Interviewer: How does an antibody hold a patch of helix where greasy side chains sit right beside arginines and glutamates? The target is a RelE/ParE-family toxin from Pseudomonadota, the toxic half of a bacterial toxin-antitoxin pair. The binder is an antibody Fv, with heavy chain HC and light chain LC.

Toxin sequence: MKIVYLESAGDDLLWMRQYYESVFPEGRSRAQKQFHAVENLLLANPFIGHETHRKSVREFSIPKTPFSFIYRVWPERIEVLRVWDERQNRSILDD

Starting antibody, HC then LC: VH: EVQLVESGGGLVQPGGSLRLSCAASGFSISDDSIHWVRQAPGKGLEWVAEFDPYLDKTYYADSVKGRFTISADTSKNTAYLQMNSLRAEDTAVYYCARGELLFPRESGLSDFDYWGQGTLVTVSS VL: DIQMTQSPSSLSASVGDRVTITCRASQSIRKYLAWYQQKPGKAPKLLIYSTSTLQSGVPSRFSGSRSGTDFTLTISSLQPEDFATYYCQQGYSEPSTFGQGTKVEIK

Computed backbone of the complex, before any changes:
């Protein structure tokens, strides 16, 4: 089992990097640890995220950050569709 | 402020050994990957090794596999490159660099946002 | 291994010139391409990551673009401090690989 970040998540990851470089640098170390802890949790428990209104798409919040994994489970991999900043308009996410 | 400071370079005979150090400050080496990248005199950049603290794994270029070992001591916030069986073609400035781990890898490396000043290793008779 | 073919190997230019450097990947690296600037006796400095995103503190005259596996670094109006060697780097697949470099010299 492995985690794969789809190109659709690319801008989200860039925003997350920019956020912790420019907006909230004091939170970077904790966010790093939480991000990787959630990756490990999803690998161990792929279905732990709650189902969304979109078919086969699940959501799991990264603790103590404004970000969530928006992902899909396959037999051999977890596909991350978005790493979504929950402070943004959720209608953009549903597009 | 993120800083990386290499040390331990010098003159060594072929077949000899050296250990390089990369002292990090402004971030924890348990949070981001550390890479070694070398540059032979008048030549381009060559990636050498990576320590991935998330996977607790090490990776090496084919040119150094079996001879070089990267390691980390989180209590000292320092990474090391143990270089054994040195050859003339290992002569280079050795940089340590930070790899971005907030940008996750499927099967590869991130970019290198901070670099040390480099330490020169010269392998000659 | 993914090979990065950089061109030209060197170029001469005047202050104010538009400079273009290209880098071709031997296979898809998606957008995971970075550009570095290196001055003599100094460590490389990250300019651009993820094809077109400027690193903090990098002047807006630097830009990056992609067409398939072809990547371009553009300096829109060359300044005296831009005379350096430029490298592309793929950060998509192990082992990470660099282009051979492009030396930008003052005419």
């Amino acid at each position: 089992m492995k985690i794969v970040y789809l190109e659709s998540a690319g801008d989200d990851l860039l925003w997350m990097r920019q956020y912790y470089e420019s907006v909230f640098p004091e939170g970077r170390s904790r966010a790093q640890k939480q991000f990787h802890a959630v990756e490990n949790l999803l690998l161990a428990n792929p279905f732990i995220g709650h189902e969304t209104h979109r078919k086969s798409v699940r959501e799991f919040s990264i603790p103590k950050t404004p970000f969530s994994f928006i992902y899909r489970v396959w037999p051999e991999r977890i596909e991350v569709l978005r790493v979504w900043d929950e402070r943004q308009n959720r209608s953009i996410l549903d597009d | 402020e993120v800083q990386l400071v290499e040390s331990g370079g010098g003159l060594v005979q072929p077949g000899g050994s050296l250990r390089l150090s990369c002292a990090a400050s402004g971030f924890s080496i348990s949070d981001d990957s550390i890479h070694w990248v070398r540059q032979a005199p008048g030549k381009g950049l060559e990636w050498v090794a990576e320590f991935d603290p998330y996977l607790d794994k090490t990776y090496y270029a084919d040119s150094v596999k079996g001879r070089f070992t990267i390691s980390a001591d989180t209590s000292k916030n320092t990474a090391y490159l143990q270089m054994n069986s040195l050859r003339a073609e290992d002569t280079a400035v050795y940089y340590c660099a930070r790899g971005e781990l907030l940008f996750p890898r499927e099967s590869g490396l991130s970019d290198f946002d901070y670099w040390g000043q480099g330490t020169l290793v010269t392998v000659s008779s | 291994d993914i090979q990065m073919t950089q061109s030209p190997s060197s170029l001469s230019a005047s202050v104010g010139d538009r400079v273009t450097i290209t880098c071709r990947a031997s296979q898809s690296i998606r957008k995971y391409l970075a550009w570095y600037q290196q001055k003599p006796g100094k460590a490389p400095k990250l300019l651009i990551y993820s094809t077109s995103t400027l690193q903090s503190g990098v002047p807006s005259r630097f830009s990056g673009s992609r067409s398939g596996t072809d990547f371009t670094l553009t300096i829109s109006s060359l300044q005296p401090e831009d005379f350096a060697t430029y490298y592309c780097q793929q950060g998509y697949s192990e082992p990470s690989t660099f282009g051979q470099g492009t030396k930008v010299e003052i005419k």

Designer: That mixture is the difficulty. Greasy parts want close, dry packing, while charged parts want opposite charges and punish like ones. Residues are numbered straight along each chain as shown. Both the complexes and their predicted binding are computed from models; nothing here is measured.

Interviewer: In the starting model, HC Phe103, in CDR-H3, packs on the toxin's Leu13. The first trial is the swap F103P in HC. What happens?

Designer: The modelled interaction gets weaker, so the starting antibody remains the best design so far. The model finds no pose it trusts for the proline version, so there are no new contacts to compare, and the old Leu13 packing can't by itself explain the drop.

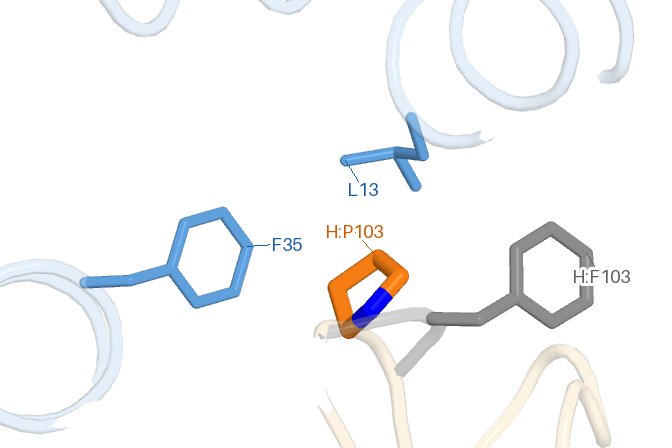
HC F103P beside the toxin's Leu13 and Phe35, with the old side chain in gray, the new one in orange and the toxin's residues in blue. Each close-up shows one of several predicted models, with close polar atoms joined by dashes; the text goes by what most predictions agree on, which may be fewer bonds.

Interviewer: Next is HC D111Y, further along CDR-H3. Asp111 starts out in a salt bridge with the toxin's Arg17. How does tyrosine do?

Designer: It scores far below the best design so far, and aspartate stays. Again there is no trustworthy pose to inspect. The likely reason is charge: tyrosine is neutral and can't replace aspartate's salt bridge to Arg17.

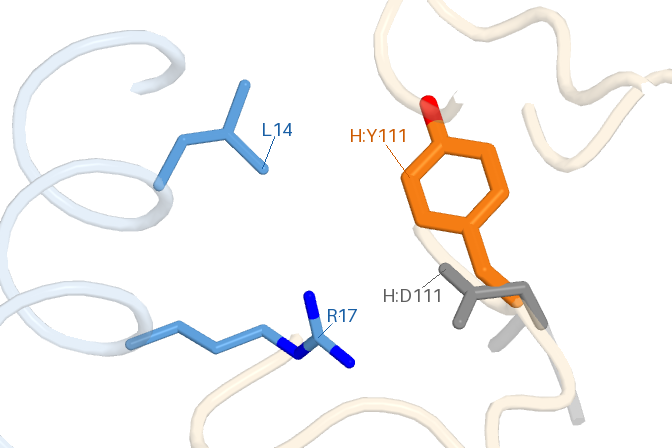
HC D111Y, shown with the toxin's Leu14 and Arg17.

Interviewer: HC Arg98, also in CDR-H3, lies near the toxin's Arg28, positive beside positive. The trial is R98K. Does it matter?

Designer: Hardly: the prediction is about level, and Arg98 is kept. Lysine is positive too, so the like charges still face each other, which probably explains the flat result. HC Tyr54 loses its contacts with the toxin's Asn40, with no clear cost.

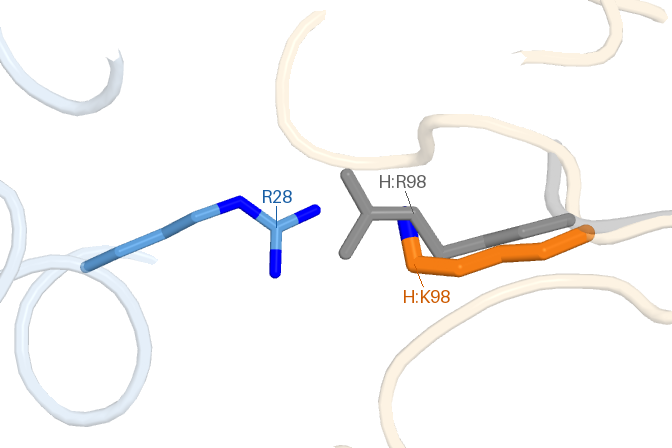
HC R98K near the toxin's Arg28.

Interviewer: Now three HC swaps arrive together: L55K in CDR-H2, and L102F and E106I in CDR-H3. What do they do as a set?

Designer: The set is predicted to bind more tightly, and all three swaps carry forward. Leu102 packs on the toxin's Met16 and Gln32. Phe102 keeps those and adds Arg17, Tyr20 and Ala31, as might be expected of a larger, aromatic side chain. Position 55 has no steady contact before or after, and position 106 stays at the edge, near Ile3. Phe102 shows the clearest change, but this trial can't divide the credit.

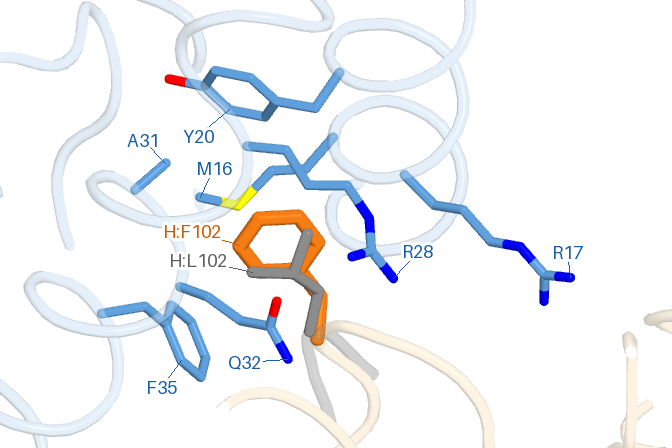
HC L102F with the toxin's Met16, Arg17, Tyr20, Arg28, Ala31, Gln32 and Phe35.

Interviewer: Another trio: HC D31E in CDR-H1, with LC Y49N in the framework and LC S50T in CDR-L2. How does it compare?

Designer: The modelled interaction gets weaker, and none of the three is kept. HC Asp31 has a hydrogen bond to the toxin's Ser29 and a salt bridge with Lys33; Glu31 keeps the first but loses the second. LC Tyr49 packs on Leu14 and Arg17, whereas Asn49 only sits near Arg17. LC Thr50 still packs on Leu14, as Ser50 does. Losing Tyr49's broad aromatic surface may hurt, but the swaps came together, so that remains a suspicion.

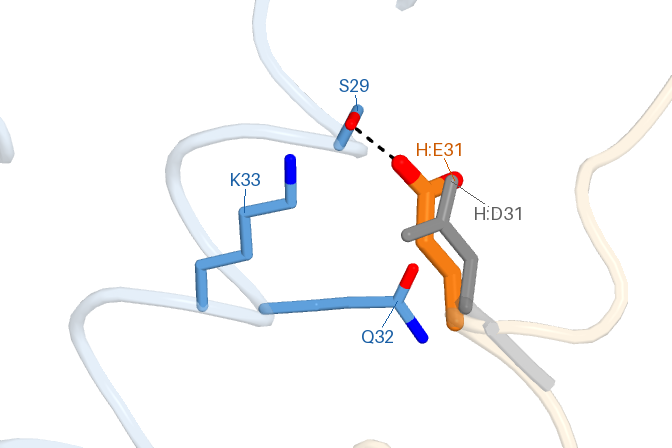
HC D31E, drawn with the toxin's Ser29, Gln32 and Lys33.

Interviewer: Back to HC position 111, this time with the charge kept: D111E. Is glutamate as good as aspartate?

Designer: No, it is predicted to bind more weakly, and Asp111 stays. Glu111 keeps the salt bridge with the toxin's Arg17 and even packs against it, so a negative charge alone isn't enough. Perhaps the longer side chain fits less well. Elsewhere, LC Arg30 loses its hydrogen bond to the backbone of the toxin's Tyr5.

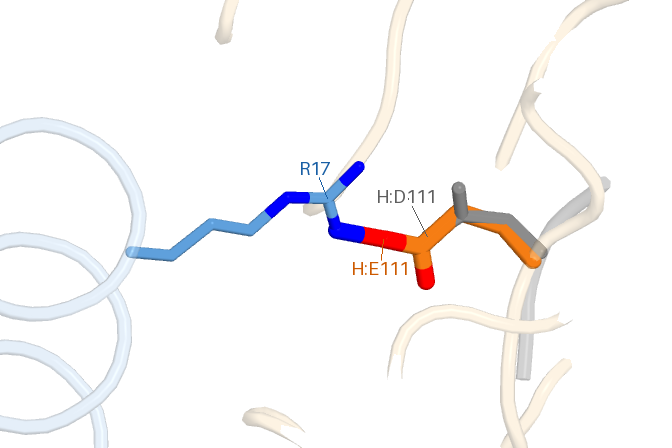
HC D111E against the toxin's Arg17.

Interviewer: HC F103P returns, now in a loop that has Phe102 and Ile106. Phe103 packs on the toxin's Leu13 and Leu14 here. What does proline do this time?

Designer: It scores above the best design so far and is carried forward. Pro103 packs on Met16 and Arg17 instead, and neighbouring Phe102 gains packing on Arg28 and a hydrogen bond from its own backbone to Arg28. There are losses too, including HC Asp31's bonds to Ser29 and Lys33. The same swap fell short in the starting antibody, so its value seems to depend on the surrounding loop. Which of the earlier three swaps makes the difference isn't known.

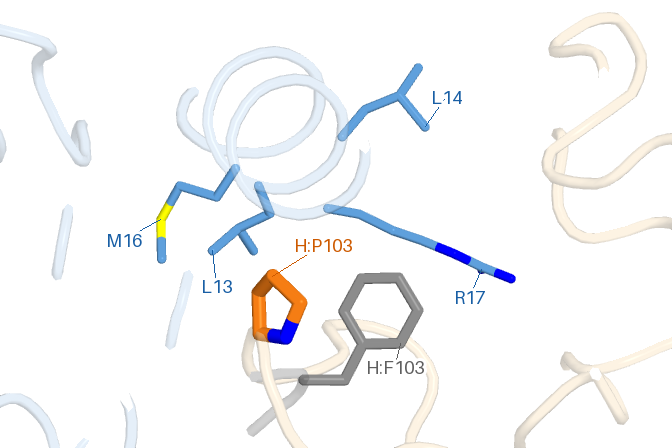
HC F103P in the updated loop, with the toxin's Leu13, Leu14, Met16 and Arg17.

Interviewer: HC D111R reverses the charge opposite the toxin's Arg17. Result?

Designer: A predicted loss, so Asp111 stays. Arg111 packs on Arg17, but now positive sits against positive, which likely costs more than the packing returns. HC Asp113 picks up a salt bridge with Arg17, yet LC Lys31 loses its own with the toxin's Asp11.

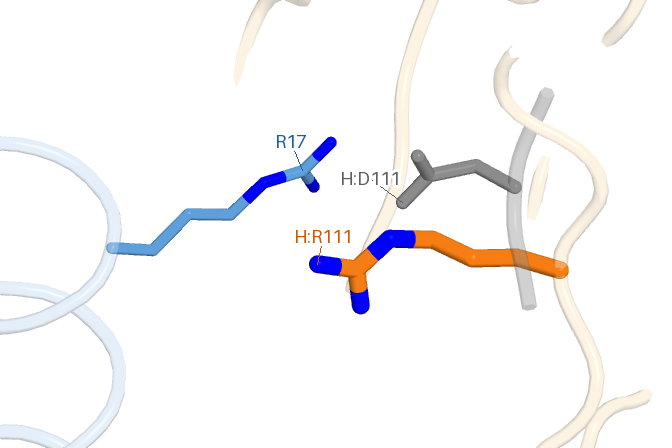
HC D111R facing the toxin's Arg17.

Interviewer: HC Glu100, in CDR-H3, has salt bridges with the toxin's Arg17 and Arg28, but also lies near Glu21, a like charge. The trial is E100Q. Which way does it go?

Designer: The swap is predicted to stabilize the complex, and Gln100 is carried forward. On contacts alone that is surprising: both salt bridges go, and Gln100 merely sits near the two arginines. One possible reason is that a neutral side chain no longer repels Glu21. HC Ile106 also gains packing on the toxin's Leu6, though the contacts don't settle the matter.

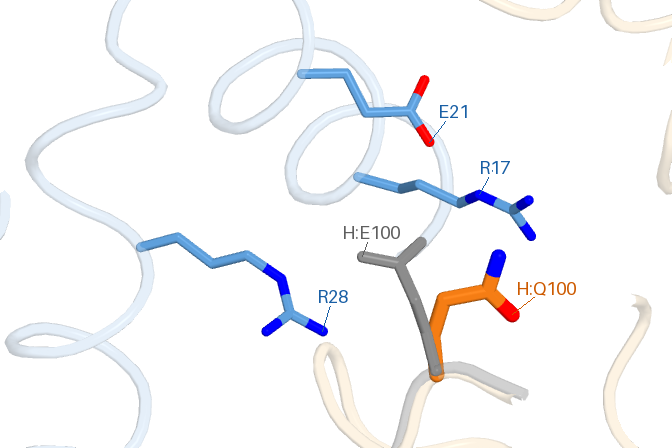
HC E100Q among the toxin's Arg17, Glu21 and Arg28.

Interviewer: HC Pro103 now packs on the toxin's Met16 and Arg17. What about P103D?

Designer: It is predicted to destabilize the complex by a large margin, and proline stays. Asp103 loses both contacts and ends up loosely near Leu13, a greasy neighbour that offers a charged side chain little. Phe102 also loses its packing and backbone hydrogen bond to Arg28. New polar contacts from HC Asp31 and Asp32 don't make up for it.

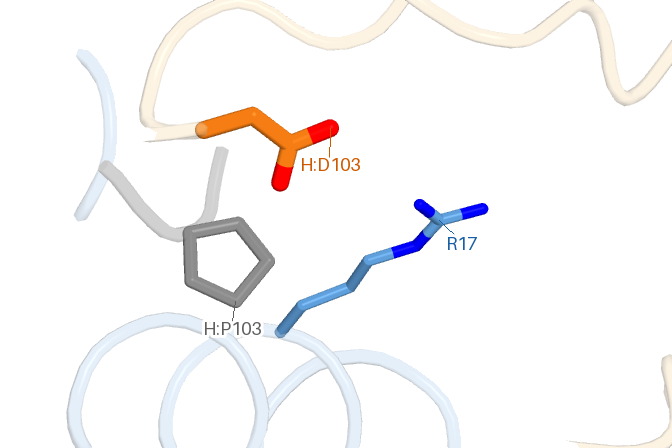
HC P103D near the toxin's Arg17, with the old binder laid onto the new pose.

Interviewer: HC D52V, in CDR-H2, trades a charge for a greasy side chain. Any effect?

Designer: No real change is predicted, and Asp52 stays. Neither residue has a steady contact with the toxin, which fits the flat result.

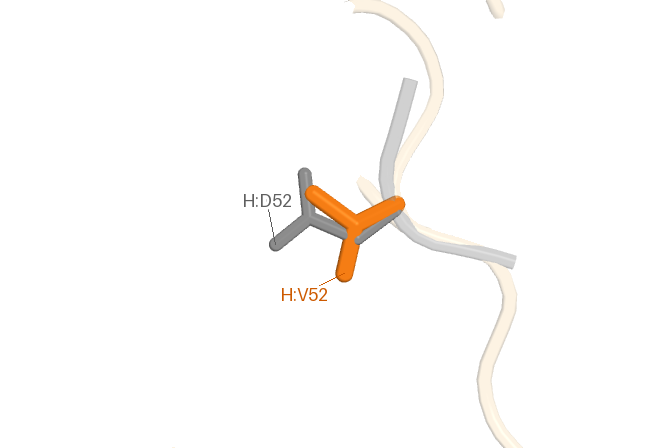
HC D52V, with no toxin residue close enough to be drawn.

Interviewer: HC F102L puts leucine back at position 102 and leaves everything else alone. What does that show?

Designer: The modelled interaction gets much weaker, so Phe102 stays. Leu102 still packs on the toxin's Met16, Gln32 and Phe35, but the contacts with Tyr20, Arg28 and Ala31 disappear, as does the backbone hydrogen bond to Arg28. Leucine is smaller and has no aromatic ring, so it probably fills this patch less well. In this loop, at least, the preference for phenylalanine is isolated.

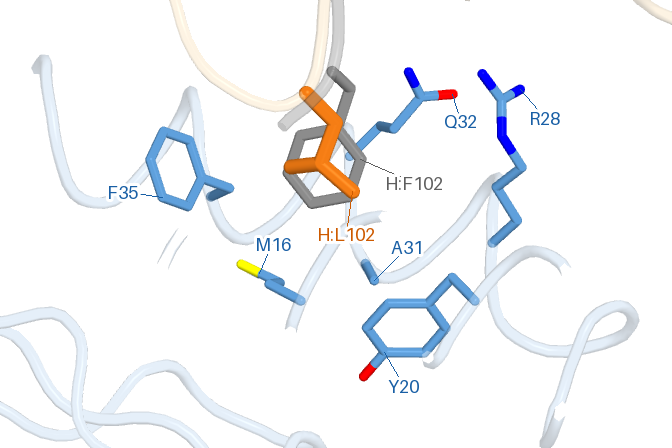
HC F102L with the toxin's Met16, Tyr20, Arg28, Ala31, Gln32 and Phe35.

Interviewer: Next door, HC Pro104 packs on the toxin's Tyr5. The trial is P104E. How does it score?

Designer: Far below the best design so far, and Pro104 is kept. Glu104 moves onto Leu13, where a negative charge gains little from a greasy partner. Phe102 loses its backbone hydrogen bond to Arg28 and its packing on Phe35, so the damage seems to spread along the loop.

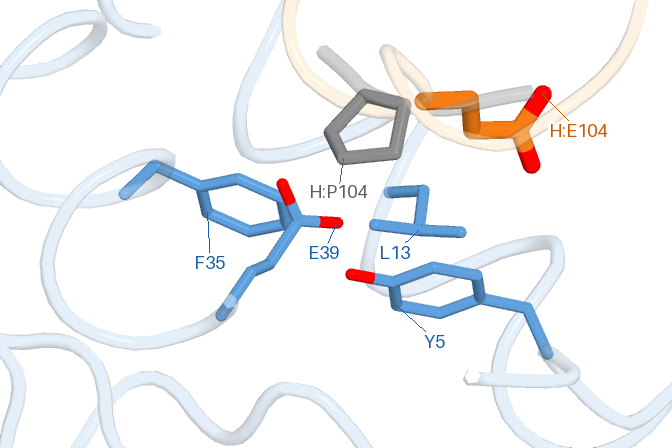
HC P104E beside the toxin's Tyr5, Leu13, Phe35 and Glu39.

Interviewer: On the light chain, E94R in CDR-L3 swaps negative for positive. Does the prediction move?

Designer: It stays about level, and Glu94 is kept. Neither side chain has a steady contact with the toxin, so even a reversed charge has little to act on.

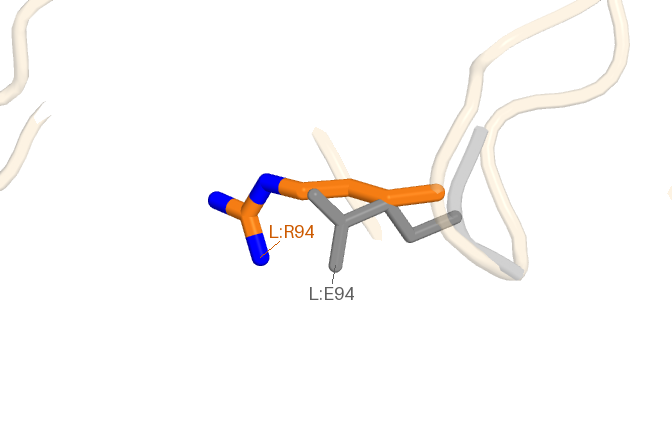
LC E94R, with no toxin residue near enough to be drawn.

Interviewer: Then three at once: HC P103E, HC I106Y and LC Y49L. What comes of them?

Designer: The set is predicted to bind far more weakly, and none is kept. The whole pose shifts. Ile106 packs on the toxin's Tyr5, Leu6, Glu7 and Leu13, while Tyr106 reaches only Lys2. Glu103 has nothing firmer than His36 nearby, and Leu49 keeps Leu14 but loses Arg17. Asp111's salt bridge with Arg17 goes as well. With three swaps and a moved pose, no single one can be blamed.

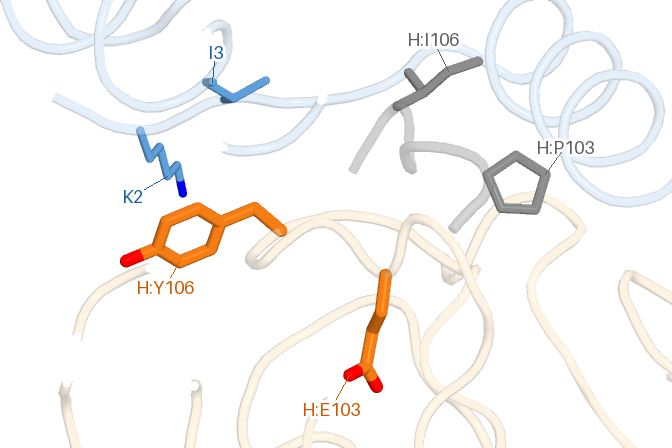
HC P103E and I106Y near the toxin's Lys2 and Ile3, with the old binder laid onto the new pose.

Interviewer: Which design stands at the end?

Designer: The one reached with E100Q. It carries five HC swaps, L55K, E100Q, L102F, F103P and E106I, on an unchanged LC, and is predicted to bind far more tightly than the starting antibody.

Final antibody, HC then LC: VH: EVQLVESGGGLVQPGGSLRLSCAASGFSISDDSIHWVRQAPGKGLEWVAEFDPYKDKTYYADSVKGRFTISADTSKNTAYLQMNSLRAEDTAVYYCARGQLFPPRISGLSDFDYWGQGTLVTVSS VL: DIQMTQSPSSLSASVGDRVTITCRASQSIRKYLAWYQQKPGKAPKLLIYSTSTLQSGVPSRFSGSRSGTDFTLTISSLQPEDFATYYCQQGYSEPSTFGQGTKVEIK

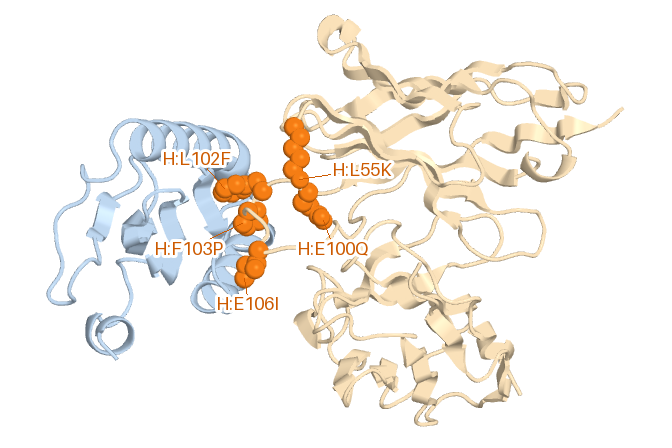
The whole final complex, toxin in pale blue and antibody in pale orange, with the side chains that differ from the start as orange spheres.

Interviewer: So what does this toxin want from a binder?

Designer: The predictions favor a compact, mostly greasy CDR-H3 with one well-placed negative charge. Position 102 wants a large aromatic: Phe102 covers Met16, Tyr20, Ala31, Gln32 and Phe35, and leucine falls well short. Position 103 favors proline once the loop around it has changed, but not in the starting antibody. Pro104 belongs against Tyr5. Acids look poor at both proline positions, though glutamate at 103 was only tried in a group. Ile106 makes good greasy contacts, but its share of the gain is never isolated.

Position 111 wants aspartate specifically, paired with Arg17; tyrosine, glutamate and arginine all lose ground. At 100, neutral glutamine beats glutamate, so more salt bridges don't always mean a better prediction. On LC, Tyr49 packs on Leu14 and Arg17 and seems worth keeping, although both of its replacements came alongside other swaps.

What to avoid is a positive charge at 111, facing Arg17, or an acid pushed into the greasy part of the loop. HC 52 and LC 94, which don't touch the toxin, seem tolerant of the one swap tried at each and offer little to gain.